# Side-chain swaps in a nanobody against a winged helix-turn-helix protein

The target was a winged helix-turn-helix domain-containing protein from Enterococcus hulanensis.

Target sequence: PVHPKKNLTISSLPLSASEERLLTILYQHQTVVTSREDLCREMWRKPKTHSTMSQLSTLVSKLKRKLEEVGLNGEIIETSWGQGYRLSEQAYEQLYMEEH

Starting nanobody, numbered sequentially rather than by an antibody scheme: QVQLQESGGGLVQAGGSLRLSCAASGSISSSAIITWYRQAPGKQREWVATMYSPTDIAYASSVEGRFTLSRDNAKNTVYLQMNSLKPEDTAVYYCNLFDRRRGYWGQGTQVTVSS

Structure prediction before any mutation:
């Protein structure tokens, strides 16, 4: 199919290491919702705790803000019960992990 | 283009083991990210495990300690070793290979765990 128009390479964004890791994980999962517990496991190889859940929430907020600042129109979508996250289709289509 | 074919599924009793294979039609980049997902009937597809690098592998809480993800680059094949299987593991298992530009999906292999 036609190569989608992707404007932003993840590694070139002004993200912290943790923010970049989180975005990479969400990008990997495309439109598949990943639970907060599983995201904690992917981020830190740790089961969820109050502390890791708080760290995750903070990272999601910071990542959303930085994506908006660089002009990304999509957003991270939380499930209806706050159980997990995925990238919106718009965000997924505007990102590129690696340009080759 | 890379095409993926999963195999190794089947019917097994609870407590048993299976090894799923995901064979690629072309070379798998050493930097490719390998993910297994599964989908039970009537449910959303869920994450099982991801290999970000040979030393950076993450597992979903439901399978950690029981499943092991590995790859054999010479054979262009990825494996999911599934031990201590439970009826809750029953699903179609999908391999996804992400070469840092796009993802490739296999067609899935059925795993059925009977009690």
């Amino acid at each position: 199919p036609v190569h989608p128009k992707k404007n932003l390479t993840i590694s070139s964004l002004p993200l912290s290491a943790s923010e970049e890791r989180l975005l990479t994980i969400l990008y990997q999962h495309q439109t598949v919702v990943t639970s907060r517990e599983d995201l904690c496991r992917e981020m830190w190889r740790k089961p969820k705790t109050h502390s890791t859940m708080s760290q995750l929430s903070t990272l999601v907020s910071k990542l959303k803000r930085k994506l908006e600042e660089v002009g990304l129109n999509g957003e991270i979508i939380e499930t209806s019960w706050g159980q997990g996250y995925r990238l919106s289709e718009q965000a997924y289509e505007q990102l590129y992990m690696e340009e080759h | 283009q890379v095409q993926l074919q999963e195999s190794g599924g089947g019917l097994v009793q609870a407590g048993g083991s299976l090894r799923l294979s995901c064979a690629a039609s072309g070379s798998i980049s050493s930097s490719a990210i390998i993910t297994w997902y599964r989908q039970a009937p009537g449910k959303q597809r869920e994450w099982v495990a991801t290999m970000y690098s040979p030393t950076d592998i993450a597992y979903a809480s439901s399978v950690e300690g029981r499943f092991t993800l590995s790859r054999d680059n010479a054979k262009n094949t990825v494996y999911l070793q599934m031990n201590s299987l439970k009826p809750e593991d029953t699903a179609v298992y999908y391999c996804n290979l992400f070469d840092r530009r796009r993802g490739y999906w296999g067609q899935g292999t059925q795993v059925t765990v009977s009690s």

All structures and changes in binding described here were predicted by computation, and none was measured.

1. The swap R101N replaced a binder CDR3 arginine that hydrogen-bonded to target Y96 and lay against target H100. After it, the binder was predicted to hold the target more tightly than the starting design did, and this variant became the incumbent, the design on which further swaps were made. N101 hydrogen-bonded to target Y27 and the backbone of M97, nestling among Y27, Y96 and M97. A compact amide probably suited this spot better than a long cation, although other contacts also shifted, with binder N96 gaining a hydrogen bond to target Q30.

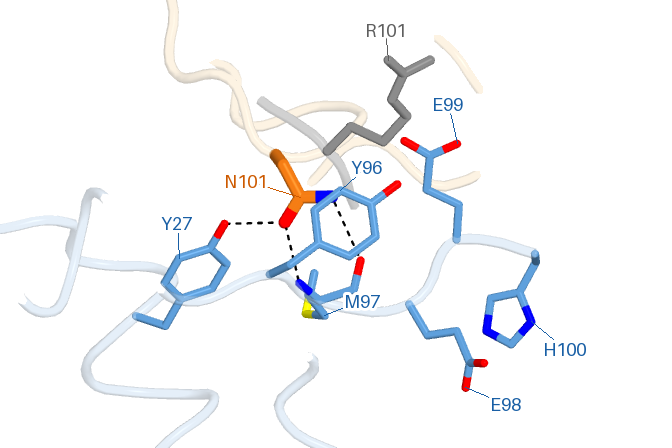
R101N, with the old side chain in gray, the new one in orange, and target residues including Y27, Y96 and M97 in blue. Each close-up shows one of several predicted models, with close polar atoms joined by dashes; the description keeps to bonds found in a majority of the models.

2. R100K changed the neighboring CDR3 arginine, which rested against the target's loop residue E99. Its predicted effect on binding was essentially nil, and the incumbent stayed. K100 also rested on E99, suggesting that either long, positive side chain could serve beside this glutamate.

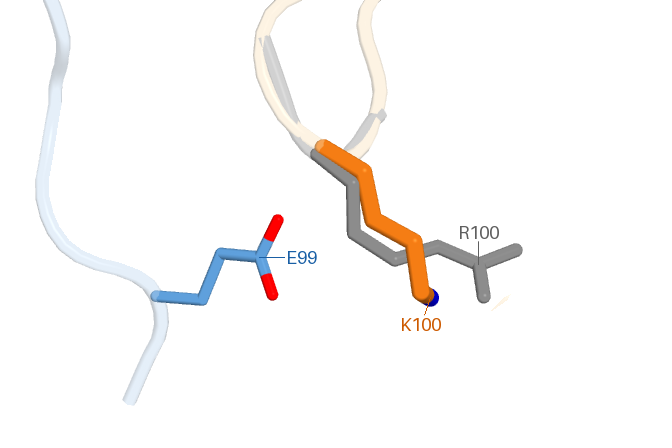
R100K beside target E99.

3. Y52D replaced a CDR2 tyrosine that contacted target Q28 and R45 and hydrogen-bonded to target E42. For this swap, predicted binding was far lower, and Y52 was retained. D52 made no lasting contact with the target. Losing the ring's reach probably cost much, and a negative charge near E42 may have added repulsion.

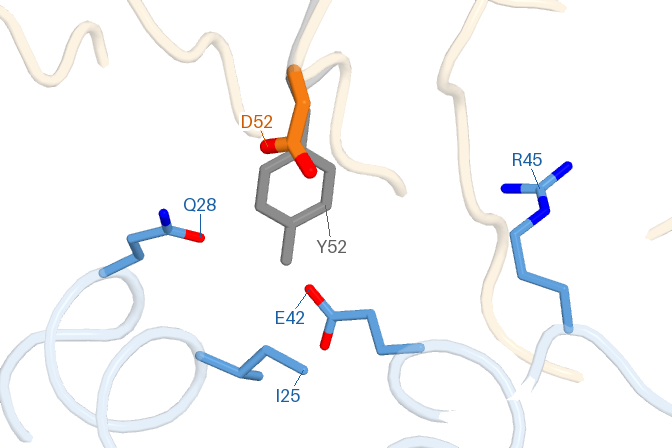
Y52D with target I25, Q28, E42 and R45.

4. Y59F removed the hydroxyl from a CDR2 tyrosine whose backbone hydrogen-bonded to target R41. The modelled binder held on about as tightly as the incumbent, which remained in place. F59 only grazed R41, without the backbone bond, so neither that bond nor the hydroxyl seemed to be essential.

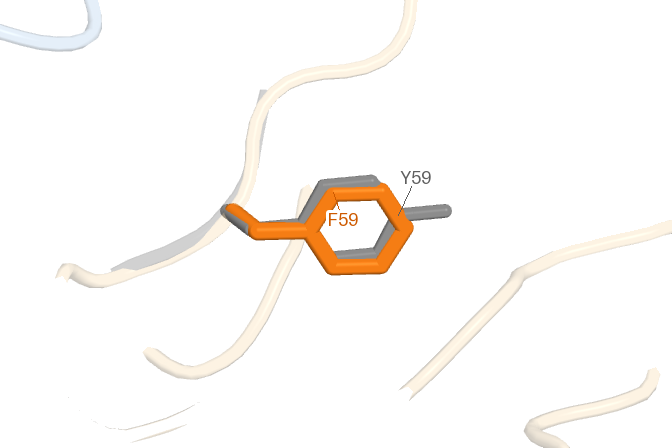
Y59F, with no target residue near enough to be drawn.

5. N101S shortened the CDR3 asparagine that sat among target Y27, Y96 and M97. The variant reduced predicted binding relative to the incumbent and was dropped. S101 kept the hydrogen bonds to Y27 and the M97 backbone but fitted closely only against Y96, and binder N96 and F98 lost their contacts with target Q30. The hydrogen bonds apparently did not suffice without the fuller packing of asparagine.

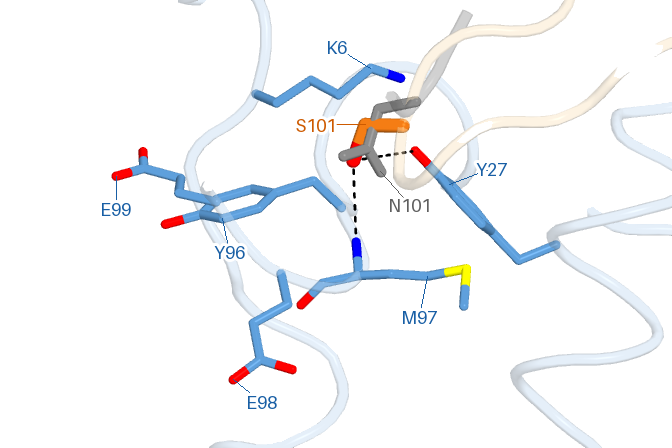
N101S with target residues including Y27, Y96 and M97.

6. Y52W put a larger ring in place of the CDR2 tyrosine that met target Q28, E42 and R45. Computed binding was lower, and the tyrosine stayed. W52 spread across target T24, I25, Q28 and E42 and still hydrogen-bonded to E42. Elsewhere, however, binder Y59 lost its bond to target R41, and binder N96 and F98 parted from target Q30. Making room for the indole may have disturbed the rest of the interface.

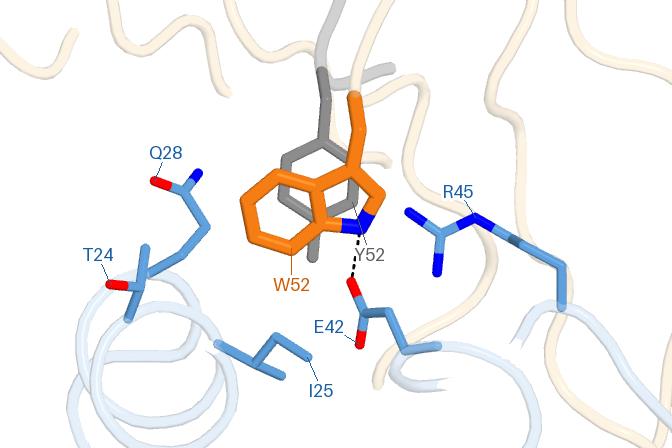
Y52W with target T24, I25, Q28, E42 and R45.

7. S31D introduced a negative charge at a CDR1 serine that had no persistent target contact. After the swap, the binder was expected to grip about as firmly as the incumbent, which was kept. D31 did not engage the target either, so the charge presumably lay outside the interface.

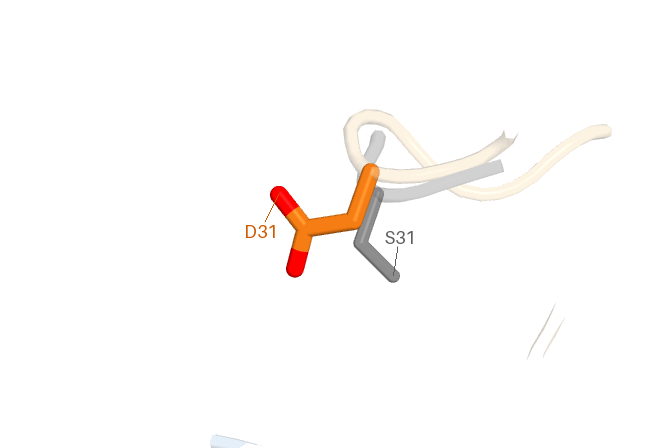
S31D, with no target residue within drawing distance.

8. G103L added a branched side chain at a CDR3 glycine that lightly brushed target Q30 and Y92. It greatly reduced predicted binding and was not adopted. L103 pressed against both residues, but binder N96 and F98 lost their hold on Q30, and binder Y59 lost its backbone bond to target R41. The leucine probably crowded a tight space, or the loop may have needed glycine's backbone freedom.

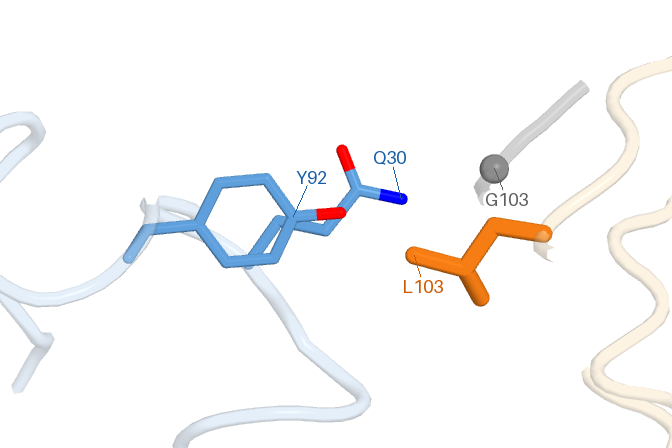
G103L with target Q30 and Y92.

9. Y52N placed a small, neutral amide where the CDR2 tyrosine reached target Q28, E42 and R45. Predicted binding was lower, leaving the incumbent unchanged. N52 made only glancing contact with Q28 and R45 and no hydrogen bond to E42. The milder loss than with aspartate was consistent with a penalty for negative charge, while the tryptophan result suggested that tyrosine was already large enough.

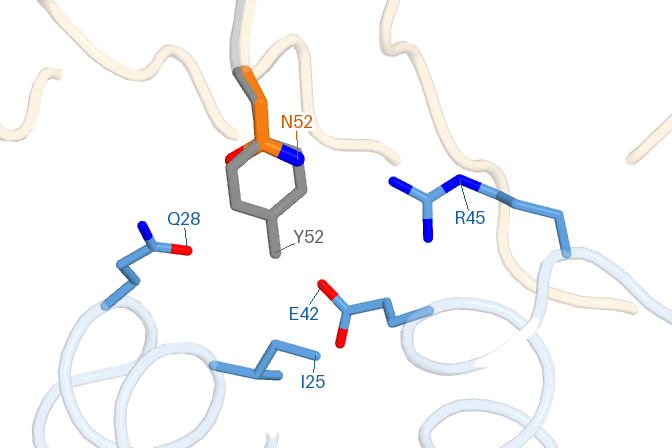
Y52N with target I25, Q28, E42 and R45.

10. Y59D put an acid at the CDR2 position whose tyrosine bonded to target R41 through its backbone. The binder was then predicted to hold on more tightly than the incumbent, and the swap was carried forward. D59 preserved the backbone bond and added a salt bridge to R41, which lay in a target helix. Since phenylalanine had made little difference here, the charge pairing was the likely source of the gain.

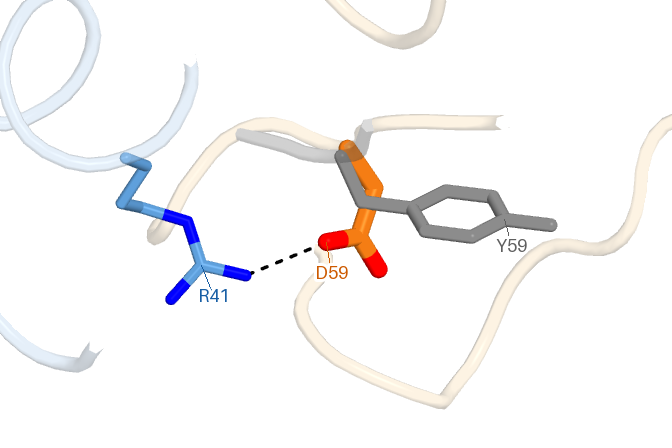
Y59D beside target R41.

11. I57L altered the branching of a CDR2 residue with no stable target contact. It did essentially nothing to computed binding relative to the incumbent, now R101N+Y59D, and was set aside. L57 just skimmed target R45, probably too lightly to matter.

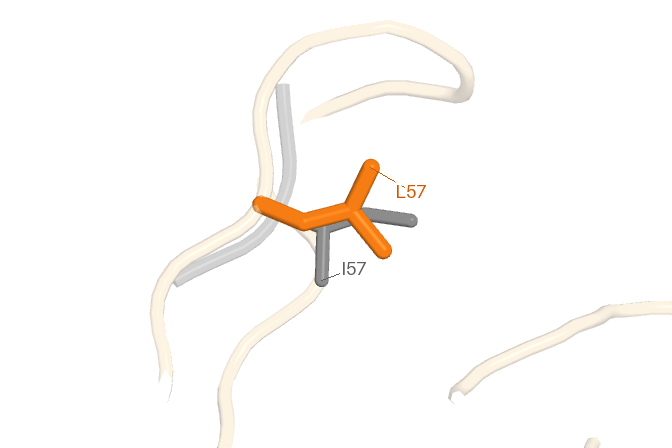
I57L, with no target residue close enough to appear.

12. I33T substituted a smaller, polar residue for a CDR1 isoleucine that leaned on target Q28. Predicted binding was steady, and the isoleucine was kept. T33 had only faint contact with Q28, which implied that close packing at this position contributed little.

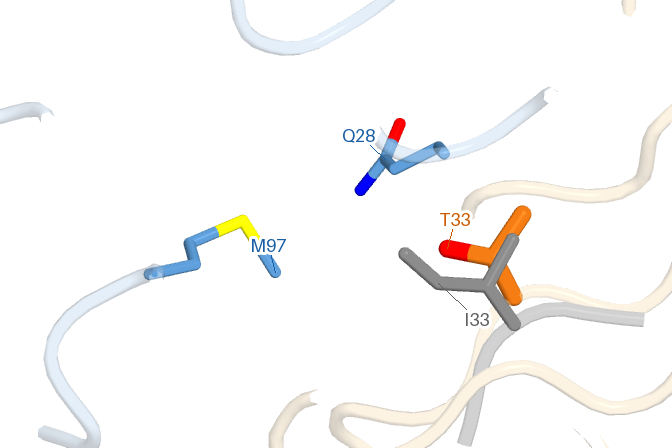
I33T with target Q28 and M97.

13. T50Y enlarged a CDR2 threonine that only just reached target H29 and E42. After this swap, the modelled binder held the target far more loosely than the incumbent did, so T50 remained. Y50 lay against E42, but binder Y52 lost its hydrogen bond to that glutamate, and binder F98 lost contact with target Q28. The ring seemed to gain its place at the expense of existing interactions.

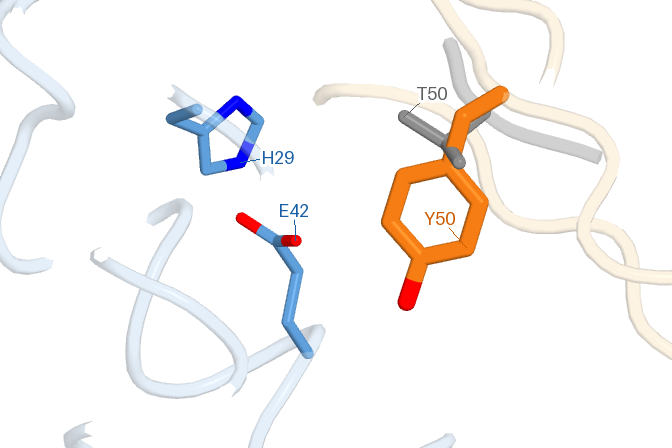
T50Y with target H29 and E42.

14. N101W brought a bulky ring to the CDR3 site where asparagine contacted target Y96 and bonded to Y27 and the M97 backbone. The variant reduced predicted binding and was discarded. W101 touched target I10, T24, Y27 and M97 but formed no hydrogen bonds to them, and binder N96 and F98 again let go of target Q30. Taken with arginine and serine, this suggested a site that rewarded a snug fit and polar bonding together.

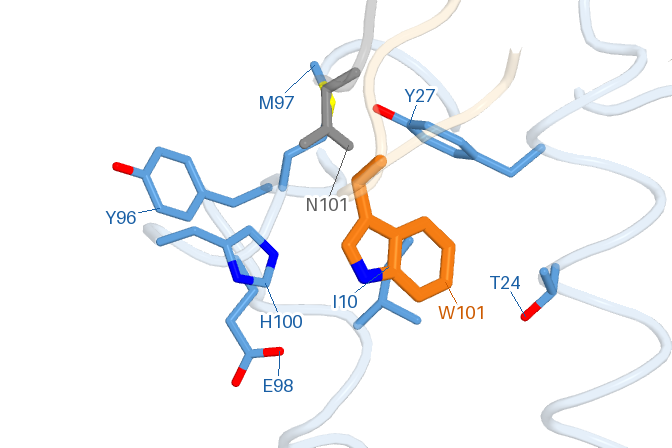
N101W with target residues including I10, T24, Y27 and M97.

15. R102N removed the charge from a CDR3 residue that did not consistently touch the target. Expected binding was level with that of the incumbent, which stood. N102 also stayed clear of the target. Nearby, binder N101 traded its bond to target Y27 for one to the target E98 backbone, and binder W105 engaged target Q30, so gains and losses may have balanced.

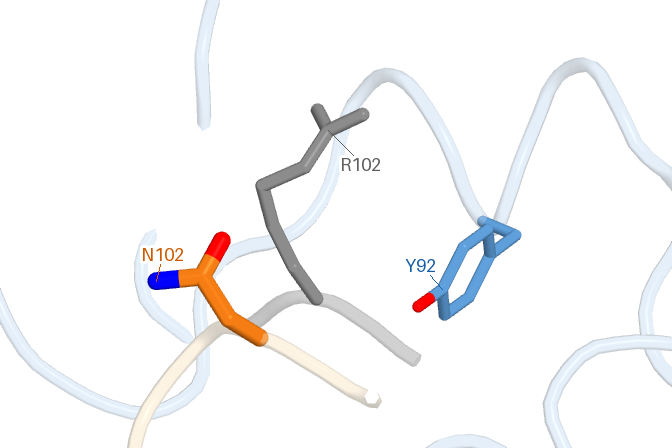
R102N with target Y92.

16. R102Y exchanged the same unengaged CDR3 arginine for an aromatic residue. The binder was predicted to hold on about as tightly as before, and the swap was not kept. Y102 found no lasting partner, which probably explained the position's tolerance. Binder N96 and F98 lost their contacts with target Q30 here too, so that loss alone was unlikely to explain the weaker variants that shared it.

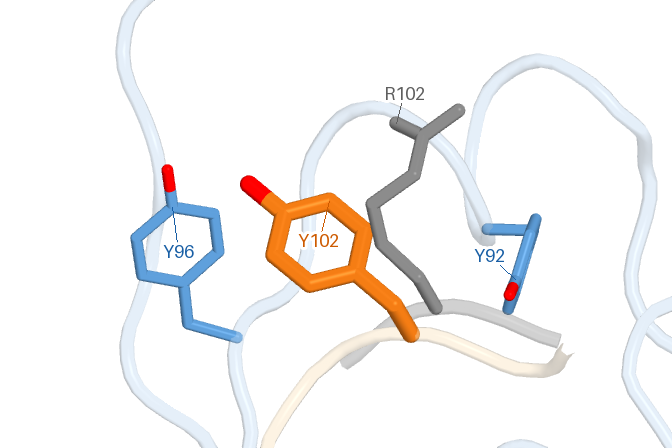
R102Y with target Y92 and Y96.

17. F98Y added a hydroxyl to the CDR3 phenylalanine lodged among target Y27, Q28, Q30 and Y92. Its computed effect was to reduce binding, and F98 stayed. Y98 hydrogen-bonded to Y27 and lay against Y27 and target M97, giving up Q28, Q30 and Y92. The hydroxyl's need for a polar partner may have drawn the ring out of its seat, a cost that new bonds from binder T35 and Y37 to target Q28 apparently did not repay.

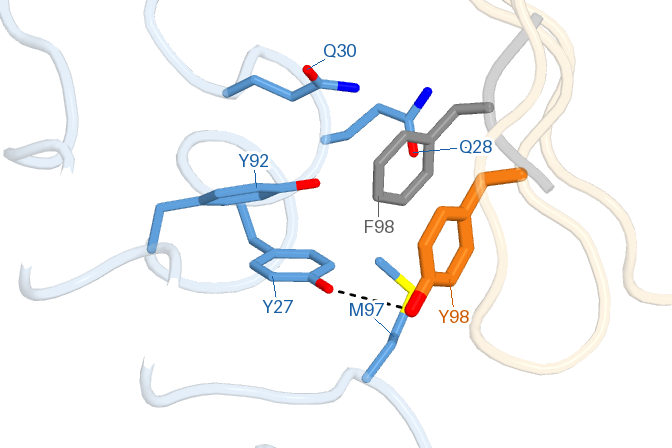
F98Y with target Y27, Q28, Q30, Y92 and M97.

18. A58L extended a CDR2 alanine that touched target R45. For this swap, predicted binding was higher, and the variant became the incumbent. L58 lay across target R41, E42 and R45, with no contacts lost elsewhere. Although these residues end in charged groups, their hydrocarbon stems probably offered a nonpolar surface that leucine covered better than alanine.

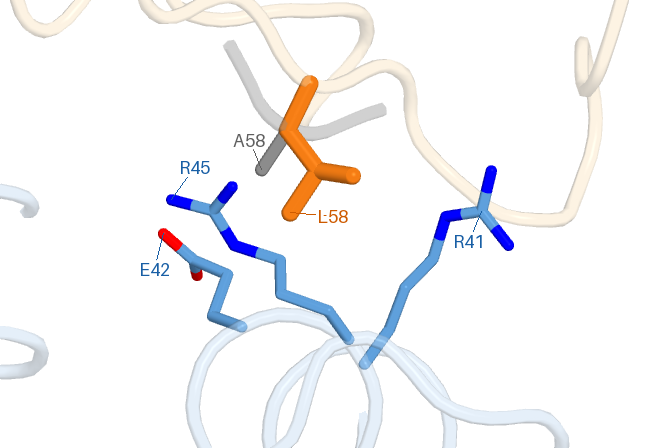
A58L with target R41, E42 and R45.

19. L58D replaced that CDR2 leucine, spanning target R41, E42 and R45, with an acid. The binder was then predicted to hold on far more loosely than the incumbent, and leucine was retained. D58 formed a salt bridge with R45 but lost the broader packing. Unlike the acid at binder position 59, it sacrificed a nonpolar contact, and it may also have been repelled by E42.

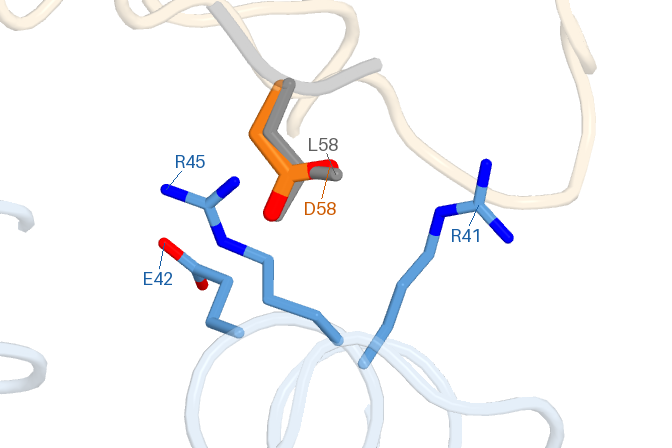
L58D with target R41, E42 and R45.

The best design overall was A58L+Y59D+R101N. It was predicted to bind far better than the starting nanobody, and its interface was modelled with confidence.

Final sequence: QVQLQESGGGLVQAGGSLRLSCAASGSISSSAIITWYRQAPGKQREWVATMYSPTDILDASSVEGRFTLSRDNAKNTVYLQMNSLKPEDTAVYYCNLFDRNRGYWGQGTQVTVSS

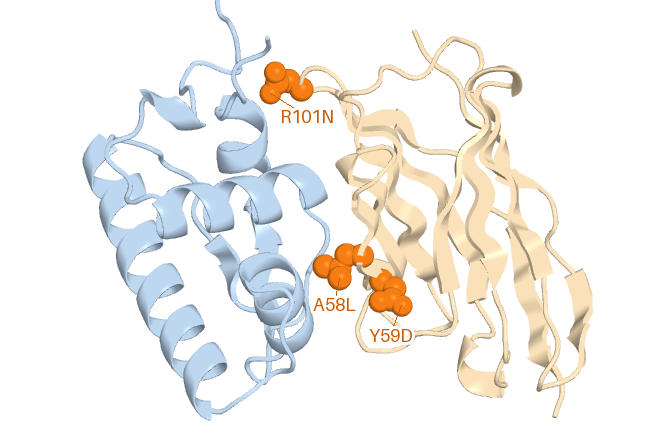
The final complex, with the target in pale blue, the binder in pale orange, and the side chains changed by A58L+Y59D+R101N as orange spheres.

Against target R41, E42 and R45, the predictions favored a CDR2 with tyrosine at 52 to reach E42, leucine at 58 to cover the side-chain stems, and aspartate at 59 to pair with R41. Around target Y27, they favored a CDR3 with phenylalanine at 98 and a compact, hydrogen-bonding asparagine at 101. Binder D56 paired with target R45, and framework residues Y37, W47, S61 and W105 also met the target, but none of these was swapped, so their preferences remained untested. Binder positions 31, 33, 57, 100 and 102 tolerated the swaps tried without predicted gain.

The predictions disfavored bulk at binder positions 50 and 103, aspartate at 52 or 58, a hydroxyl on the ring at 98, and both the smaller and the larger replacements tried at 52 and 101. On the whole, they favored side chains that filled the available space and matched the local charge without displacing their neighbors.